Q: The target is a cyclophilin-like domain-containing protein from Pseudomonadota: MGQAIVIRFEGRAIAAALDDTPDARAFAALLPLTLTLEDYAATEKIADLPSKLPARDAATGHTPSVGDIAYYAPWGNLAIFHKPFRHSPGLVKLGRLTEEGDVARLAKPGSVRVEIAKAP

The starting binder is a nanobody: QVQLVESGGGLVQPRGSLRLSCAASGFTIRDYGMSWYRQAPGKEREMVSTIRDKGGKTNYSDSVKGRFTISRDNAKNTVYLHMNSLKPEDTAVYYCNARNADEEPWGQGTQVTVSS

Co-folded model of the target and the binder:
């Protein structure tokens, strides 16, 4: 089983689950993090991570689904998708949001400061 | 009709230099990260360099780091790859790409050949 995490912003808590993969574990090892998520391409929120992940499988790429949490190796950023995106070389899935309605809370245009931590 | 057209390739001696250009039409590059890829015969296409839409942050593959420089000119809707200290292993067809949500076209690319 992968690590359960919580994304906190604006007095709310959003549940997510990381995959049981080396890159997802490397991401979990960076937690807790405070990040400012910014819009990219009207499809995702992104923020740079303080350290690069191993991203050995980045060449294979990933086709994001709504709610996916991923890492884009070429820029070193976390990405949370609120719309579908085409197959992207360099993109590695780390996990996903687990509650159906929570994607919309993050999808609002504009930057948002979040805290990401392992779930208790 | 989104289009990316690569140019500037050619035959060059080892340790030589080239500048590749990628002209975009049908969209503005200002809103997107842009990348250069290359594909040598019998190999998979690989990412060479990227440049972000904001802040100008760049990234390079280890094989080209220190020798290649990506840049963008949003007013001309054009991305460049300045290649210095070229080696025979840099021989490939070079393609540019925009990181957008929709399927992007791949043009014919521009051939770079470094003599051995």
């Amino acid at each position: 089983m992968g690590q359960a995490i919580v994304i906190r912003f604006e007095g709310r808590a959003i549940a997510a689950a990381l995959d049981d993969t080396p890159d997802a574990r490397a991401f979990a090892a960076l937690l807790p993090l405070t990040l400012t998520l910014e819009d990219y391409a009207a499809t995702e929120k992104i923020a740079d991570l303080p350290s690069k992940l191993p991203a050995r499988d980045a060449a294979t790429g990933h086709t994001p689904s709504v709610g996916d949490i991923a890492y884009y190796a070429p820029w070193g950023n976390l990405a949370i998708f609120h719309k579908p995106f085409r197959h992207s070389p360099g993109l590695v899935k780390l996990g996903r949001l687990t509650e159906e309605g929570d994607v919309a809370r993050l999808a609002k245009p504009g930057s948002v400061r979040v805290e990401i931590a392992k779930a208790p | 009709q989104v289009q990316l057209v690569e140019s500037g390739g050619g035959l060059v001696q080892p340790r030589g230099s080239l500048r590749l250009s990628c002209a975009a039409s049908g969209f503005t590059i200002r809103d997107y990260g842009m990348s250069w890829y290359r594909q040598a015969p019998g190999k998979e296409r690989e990412m060479v360099s990227t440049i972000r839409d904001k802040g100008g942050k760049t990234n390079y593959s280890d094989s080209v780091k220190g020798r290649f420089t990506i840049s963008r000119d949003n007013a001309k809707n054009t991305v460049y790859l300045h290649m210095n200290s070229l080696k025979p292993e840099d021989t490939a067809v070079y393609y540019c790409n925009a990181r957008n949500a929709d399927e992007e076209p791949w043009g014919q690319g521009t051939q770079v050949t470094v003599s051995s």

A: Every structure and binding outcome here is predicted rather than measured.

Q: Numbering each chain sequentially, the first trial puts tyrosine in place of the binder's Arg99, in CDR3. The arginine lies against target Tyr40, Tyr72, Trp75 and Phe85, forms a salt bridge with Glu44, and hydrogen-bonds to Ser88 and, through its backbone, Tyr40. Which way does predicted binding move?

A: Nowhere, so the starting design remains the template, the best design so far. Tyrosine touches target Tyr40, Tyr72, Trp75 and Arg86, but the pose shifts. Binder Thr50 gains contacts while Gly33, Asp53 and Asn59 lose theirs, perhaps an even trade.

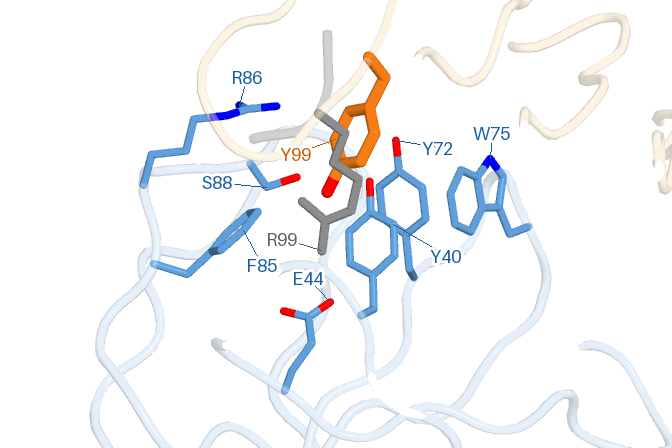
Tyrosine (orange) in place of Arg99 (gray), with target residues (blue) including Tyr40, Glu44 and Trp75. Here and below, any dashes link polar atoms that lie close in one sampled model; some don't hold up in repeat predictions, and the text doesn't count them.

Q: True or false: glutamate in place of that same Arg99 would favor binding.

A: False; it is predicted to disfavor binding strongly, and no reliable pose emerges. A negative charge probably suits neither the target's aromatic rings nor its Glu44.

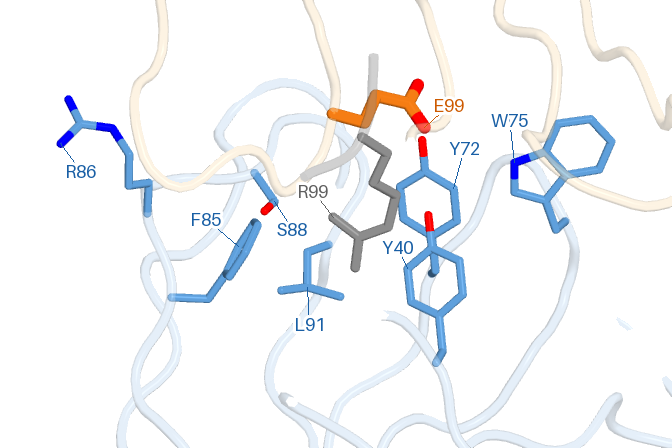
Glutamate in place of Arg99, with target Tyr40, Tyr72, Trp75 and Phe85.

Q: Binder Ala101, in CDR3, touches target Phe85 and shares a backbone-to-backbone hydrogen bond with Arg86. How does proline in its place stack up against the template?

A: Ahead in predicted binding, and it becomes the template. Proline keeps both contacts and adds target Ala41 and Thr43, though binder Asn59 stops resting on target Pro74. The ring probably fills more of the surface and steadies the loop.

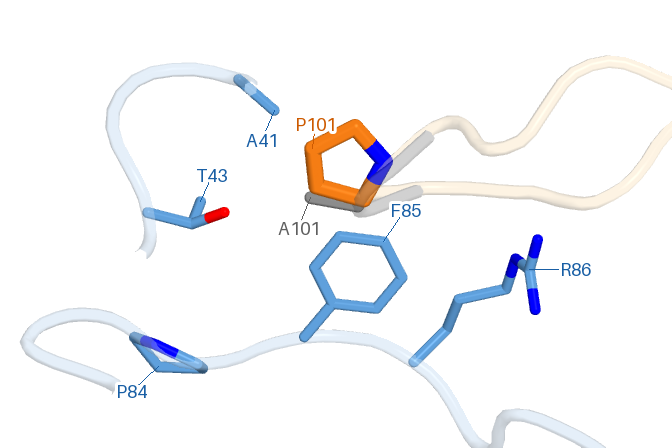
Proline in place of Ala101, with target Ala41, Thr43, Phe85 and Arg86.

Q: Binder Arg52, in CDR2, forms a salt bridge with target Asp48, lies against Trp75 and hydrogen-bonds to its backbone. Is lysine in its place affinity-enhancing, reducing or neutral?

A: Affinity-reducing, by prediction. Lysine keeps the salt bridge and packing but loses the hydrogen bond, and binder Arg99 loses its bond to target Ser88. Arginine's branched tip seems to offer more than charge.

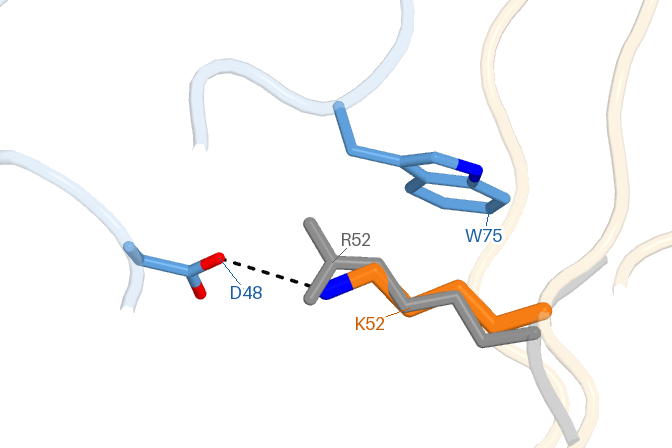
Lysine in place of Arg52, with target Asp48 and Trp75.

Q: Binder Asp102, in CDR3, only grazes target Arg86. Where does binding go with glutamate in its place?

A: Predicted binding stays flat. The longer acid is just as marginal against Arg86, and the template keeps aspartate.

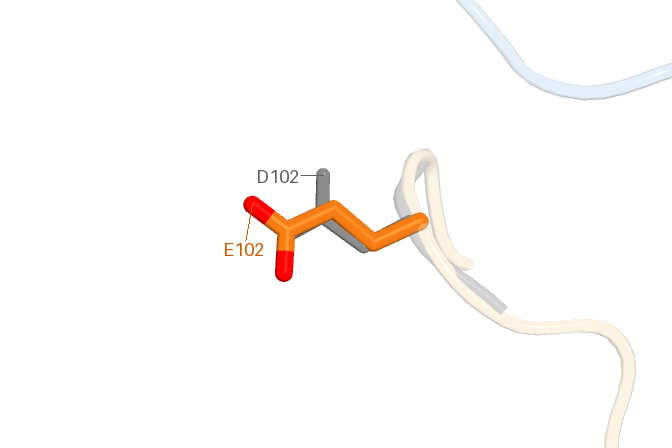
Glutamate in place of Asp102.

Q: The backbone of binder Asn100, in CDR3, hydrogen-bonds to target Arg86. True or false: aspartate in its place would favor binding.

A: False; modelled binding is about the same. The backbone bond survives. Binder Arg99 loses its salt bridge to target Glu44, with no evident net cost.

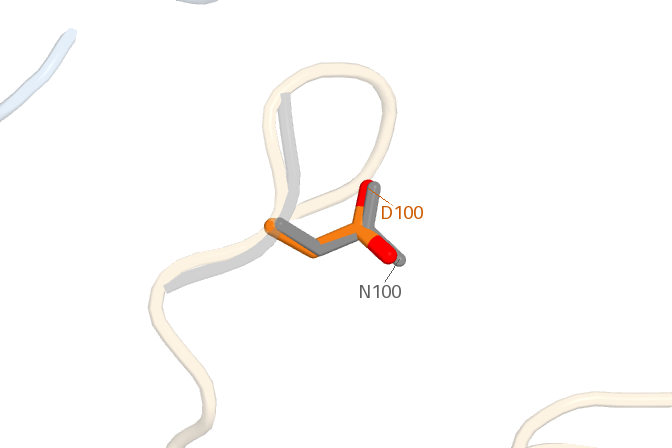
Aspartate in place of Asn100.

Q: Binder Pro101 nestles against target Ala41, Thr43 and Phe85. How does leucine in its place compare with the template?

A: Far behind in predicted binding, with no dependable pose. Leucine may be too bulky for a spot that accepts alanine and proline.

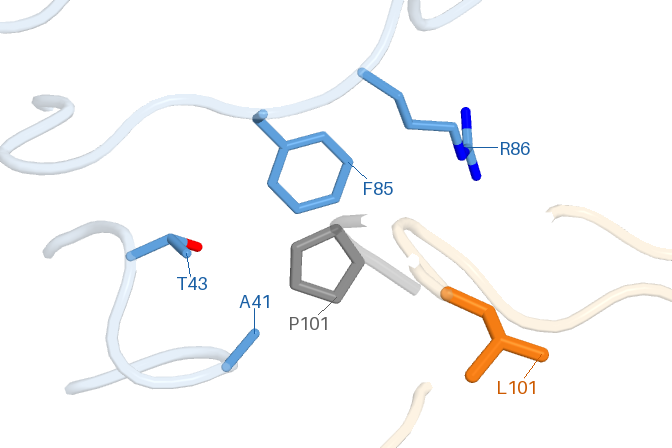
Leucine in place of Pro101, laid onto the earlier pose, with target Ala41, Thr43, Phe85 and Arg86.

Q: Binder Gly33, in CDR1, makes a backbone hydrogen bond to target Tyr40. How would you categorise proline in its place?

A: Strongly affinity-reducing in the prediction, which finds no convincing pose. Proline lacks a backbone amide hydrogen and adds bulk, so it may break that bond or crowd Tyr40.

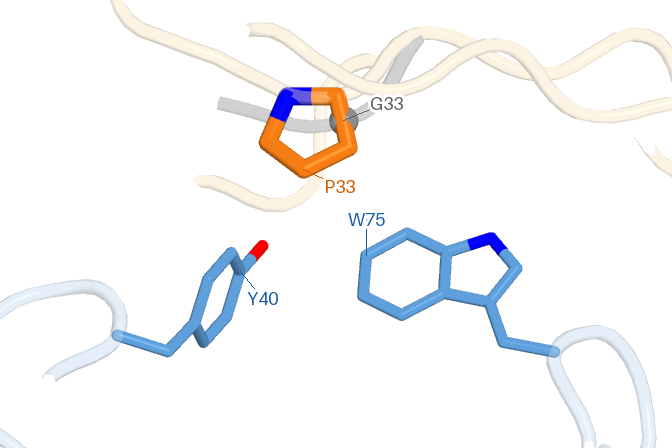
Proline in place of Gly33, with target Tyr40 and Trp75.

Q: Binder Asp31, also in CDR1, just brushes target Tyr40. Which direction does binding take with proline in its place?

A: Neither; computed binding holds steady, and the template stands. Proline also hardly reaches Tyr40, suggesting a peripheral position.

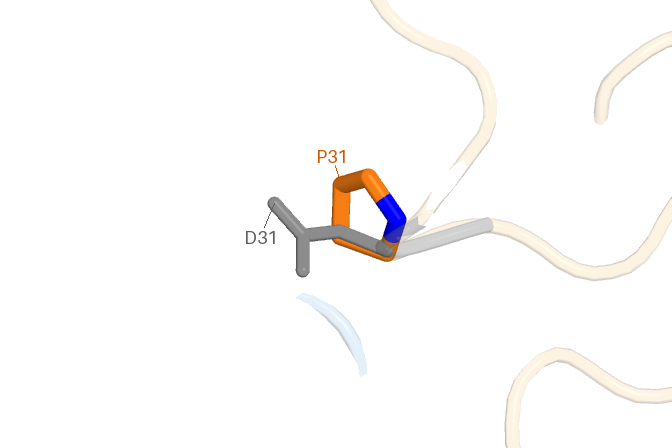
Proline in place of Asp31.

Q: True or false: tyrosine in place of binder Asn100, whose backbone bonds to target Arg86, would favor binding.

A: False; predicted binding is essentially unaffected. The backbone bond persists, and the ring finds no new partner.

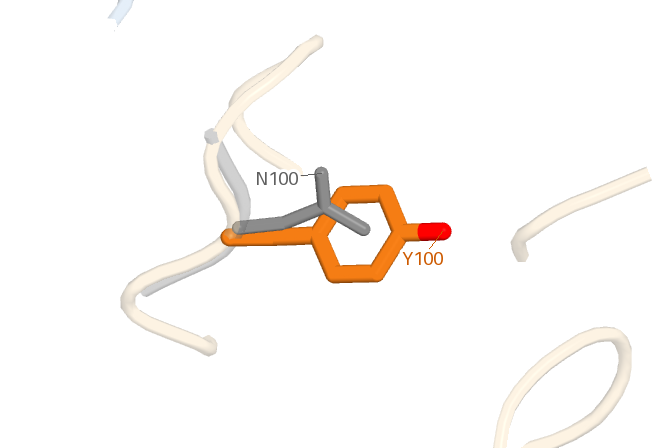
Tyrosine in place of Asn100.

Q: How does isoleucine in place of binder Pro101, beside target Ala41, Thr43 and Phe85, measure up to the template?

A: Far behind on modelled binding. A backbone bond to target Arg86 remains, but the packing disappears. Binder Arg99 loses target Phe85 and Ser88 while gaining Asn77, and binder Asn100 switches from target Arg86 to Tyr40 and Glu44. The larger side chain apparently rearranges the loop.

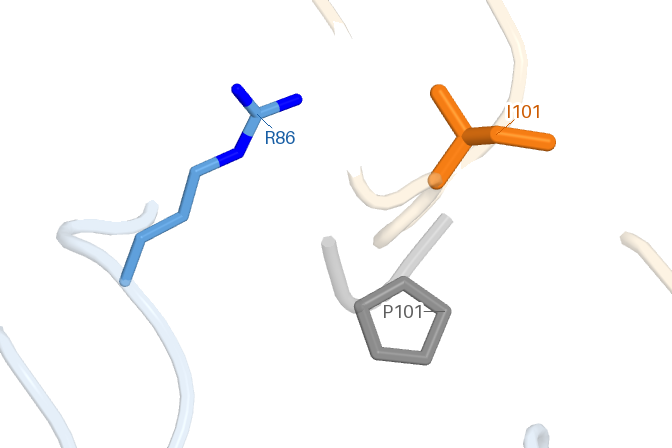
Isoleucine in place of Pro101, with the old binder laid onto the new pose and target Arg86 drawn.

Q: Categorise tyrosine in place of binder Arg52, the partner of target Asp48 and Trp75.

A: Predicted to be affinity-reducing. Tyrosine keeps both Trp75 contacts but cannot form the salt bridge. Binder Ser35 gains a hydrogen bond, while Asn59 and Arg99 each lose a polar contact. Taken with lysine, this suggests the position needs both charge and hydrogen bonding.

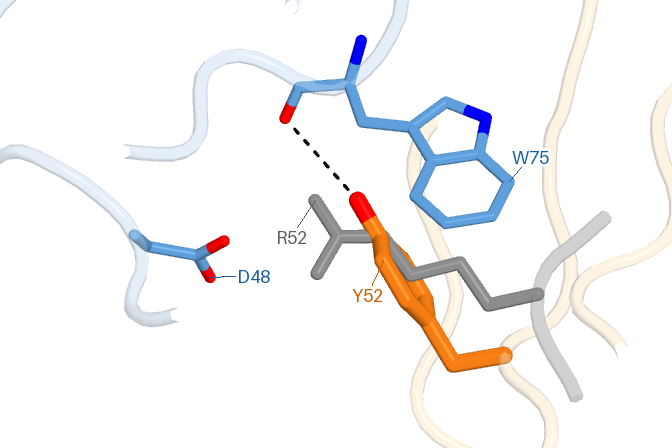
Tyrosine in place of Arg52, with target Asp48 and Trp75.

Q: Which way does binding move with glutamate in place of binder Asn100, backbone-bonded to target Arg86?

A: It stays level in the prediction, so asparagine remains. The same bond forms, and its reliance on the backbone probably explains this position's tolerance.

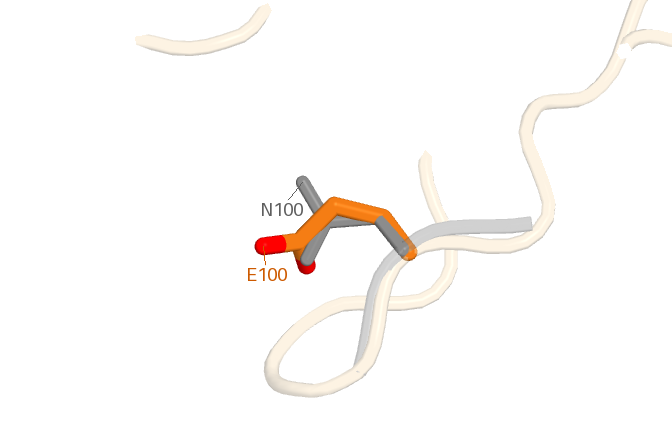
Glutamate in place of Asn100.

Q: Binder Asp53, in CDR2, rests against target Tyr40. True or false: glycine in its place would favor binding.

A: False; it is expected to weaken binding. Glycine makes no lasting target contact, so the missing side chain against Tyr40 is the likely cost.

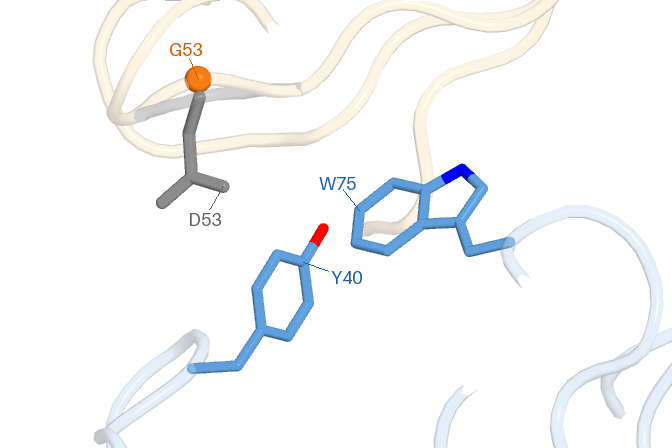
Glycine in place of Asp53, with target Tyr40 and Trp75.

Q: In the template carrying Pro101, binder Arg99 sits among the target's aromatic rings and bonds to its Glu44 and Ser88. How does tyrosine in its place stack up here?

A: Ahead in predicted binding, and it joins the template. Tyrosine keeps the backbone bond to target Tyr40, hydrogen-bonds to Glu44, and fits against both, along with Tyr72, Trp75, Phe85, Ser88 and Leu91. Binder Thr50 also meets target Pro74. The same change is neutral with binder Ala101, so proline may hold the loop where the ring can seat fully.

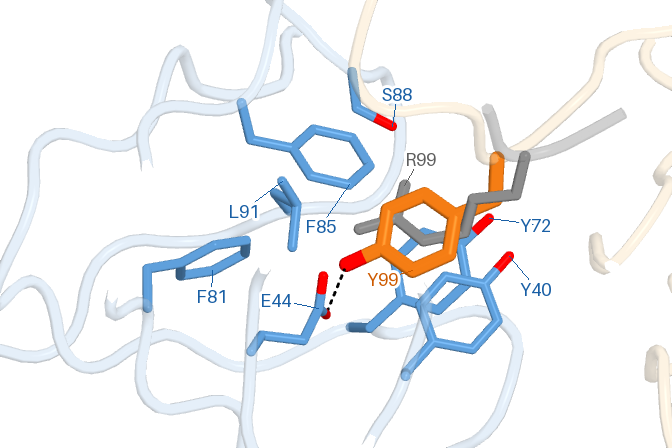
Tyrosine in place of Arg99, with target residues including Tyr40, Glu44, Tyr72 and Leu91.

Q: Binder Glu103, in CDR3, scarcely contacts target Arg86. Which category fits glycine in its place?

A: Affinity-enhancing, as modelled, and it is carried forward. Its backbone hydrogen-bonds to target Arg86, perhaps because glycine bends more freely. Binder Glu104 leaves that arginine, and binder Lys65 no longer sits near target Lys52, which may ease repulsion.

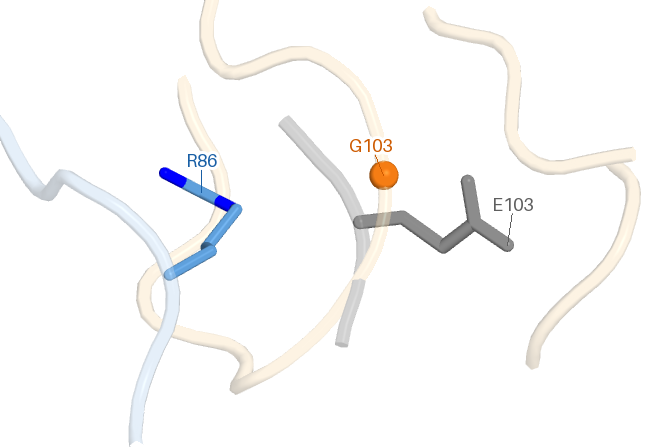
Glycine in place of Glu103, with target Arg86.

Q: Where does binding move with tryptophan in place of binder Asp53, which leans on target Tyr40?

A: Downward, by prediction, although tryptophan touches target Ile46 and Trp75 as well as Tyr40. The contacts do not explain the decline.

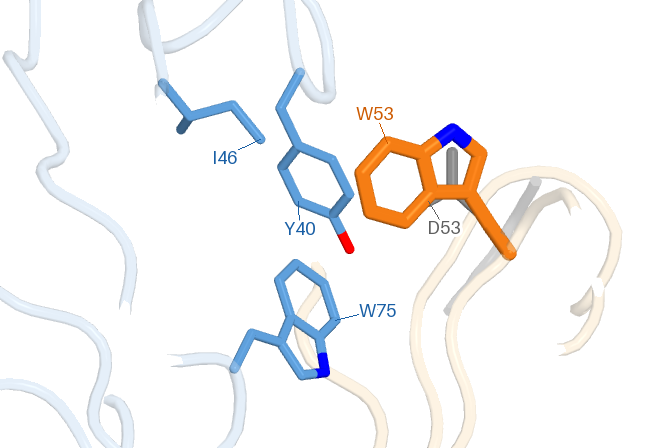
Tryptophan in place of Asp53, with target Tyr40, Ile46 and Trp75.

Q: True or false: asparagine in place of that same Asp53 would favor binding.

A: False; computed binding falls. Asparagine only skims target Tyr40 and Trp75, and binder Tyr99 loses its packing against that tryptophan. Since glycine and tryptophan also fall short, aspartate's charge and shape may help organise this region.

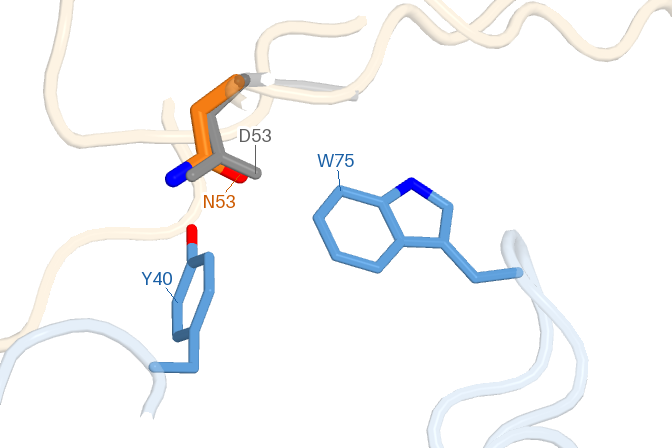
Asparagine in place of Asp53, with target Tyr40 and Trp75.

Q: Which design is best overall?

A: The one with tyrosine in place of Arg99, proline in place of Ala101 and glycine in place of Glu103. It is predicted to bind far better than the start, with a confidently modelled interface: QVQLVESGGGLVQPRGSLRLSCAASGFTIRDYGMSWYRQAPGKEREMVSTIRDKGGKTNYSDSVKGRFTISRDNAKNTVYLHMNSLKPEDTAVYYCNAYNPDGEPWGQGTQVTVSS

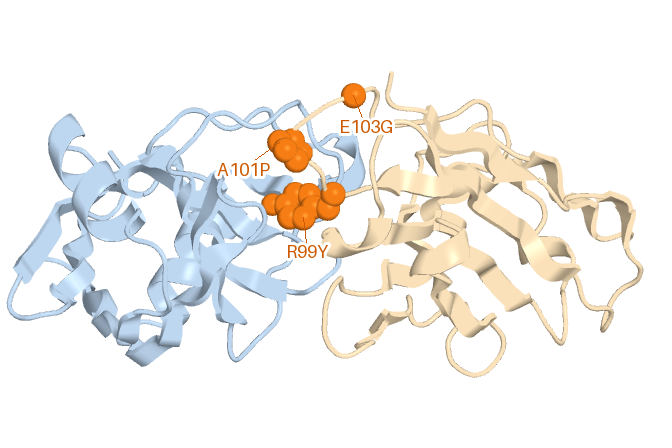
The final complex, with the target pale blue, the binder pale orange and the changed side chains as orange spheres.

Q: What does this target want from a binder?

A: The predictions favor a CDR3 that seats Tyr99 in the target's aromatic pocket beside Glu44, supported by a compact Pro101. The binder's backbone from Ala98 to Gly103 offers repeated hydrogen bonds to target Arg86, with flexible glycine preferred to glutamate at 103.

They also favor binder Arg52 for target Asp48 and Trp75, and binder Gly33 and Asp53 against target Tyr40. Binder Met47, Thr50 and Asn59 meet target Pro74, and binder Tyr37, Asn97 and Trp106 cover target Pro89, though no trial varies these. Binder positions 31, 100 and 102 tolerate the changes tried.

The predictions argue most strongly against glutamate at binder position 99, bulky branched side chains at 101 and proline at 33, and also against replacing Arg52 or Asp53.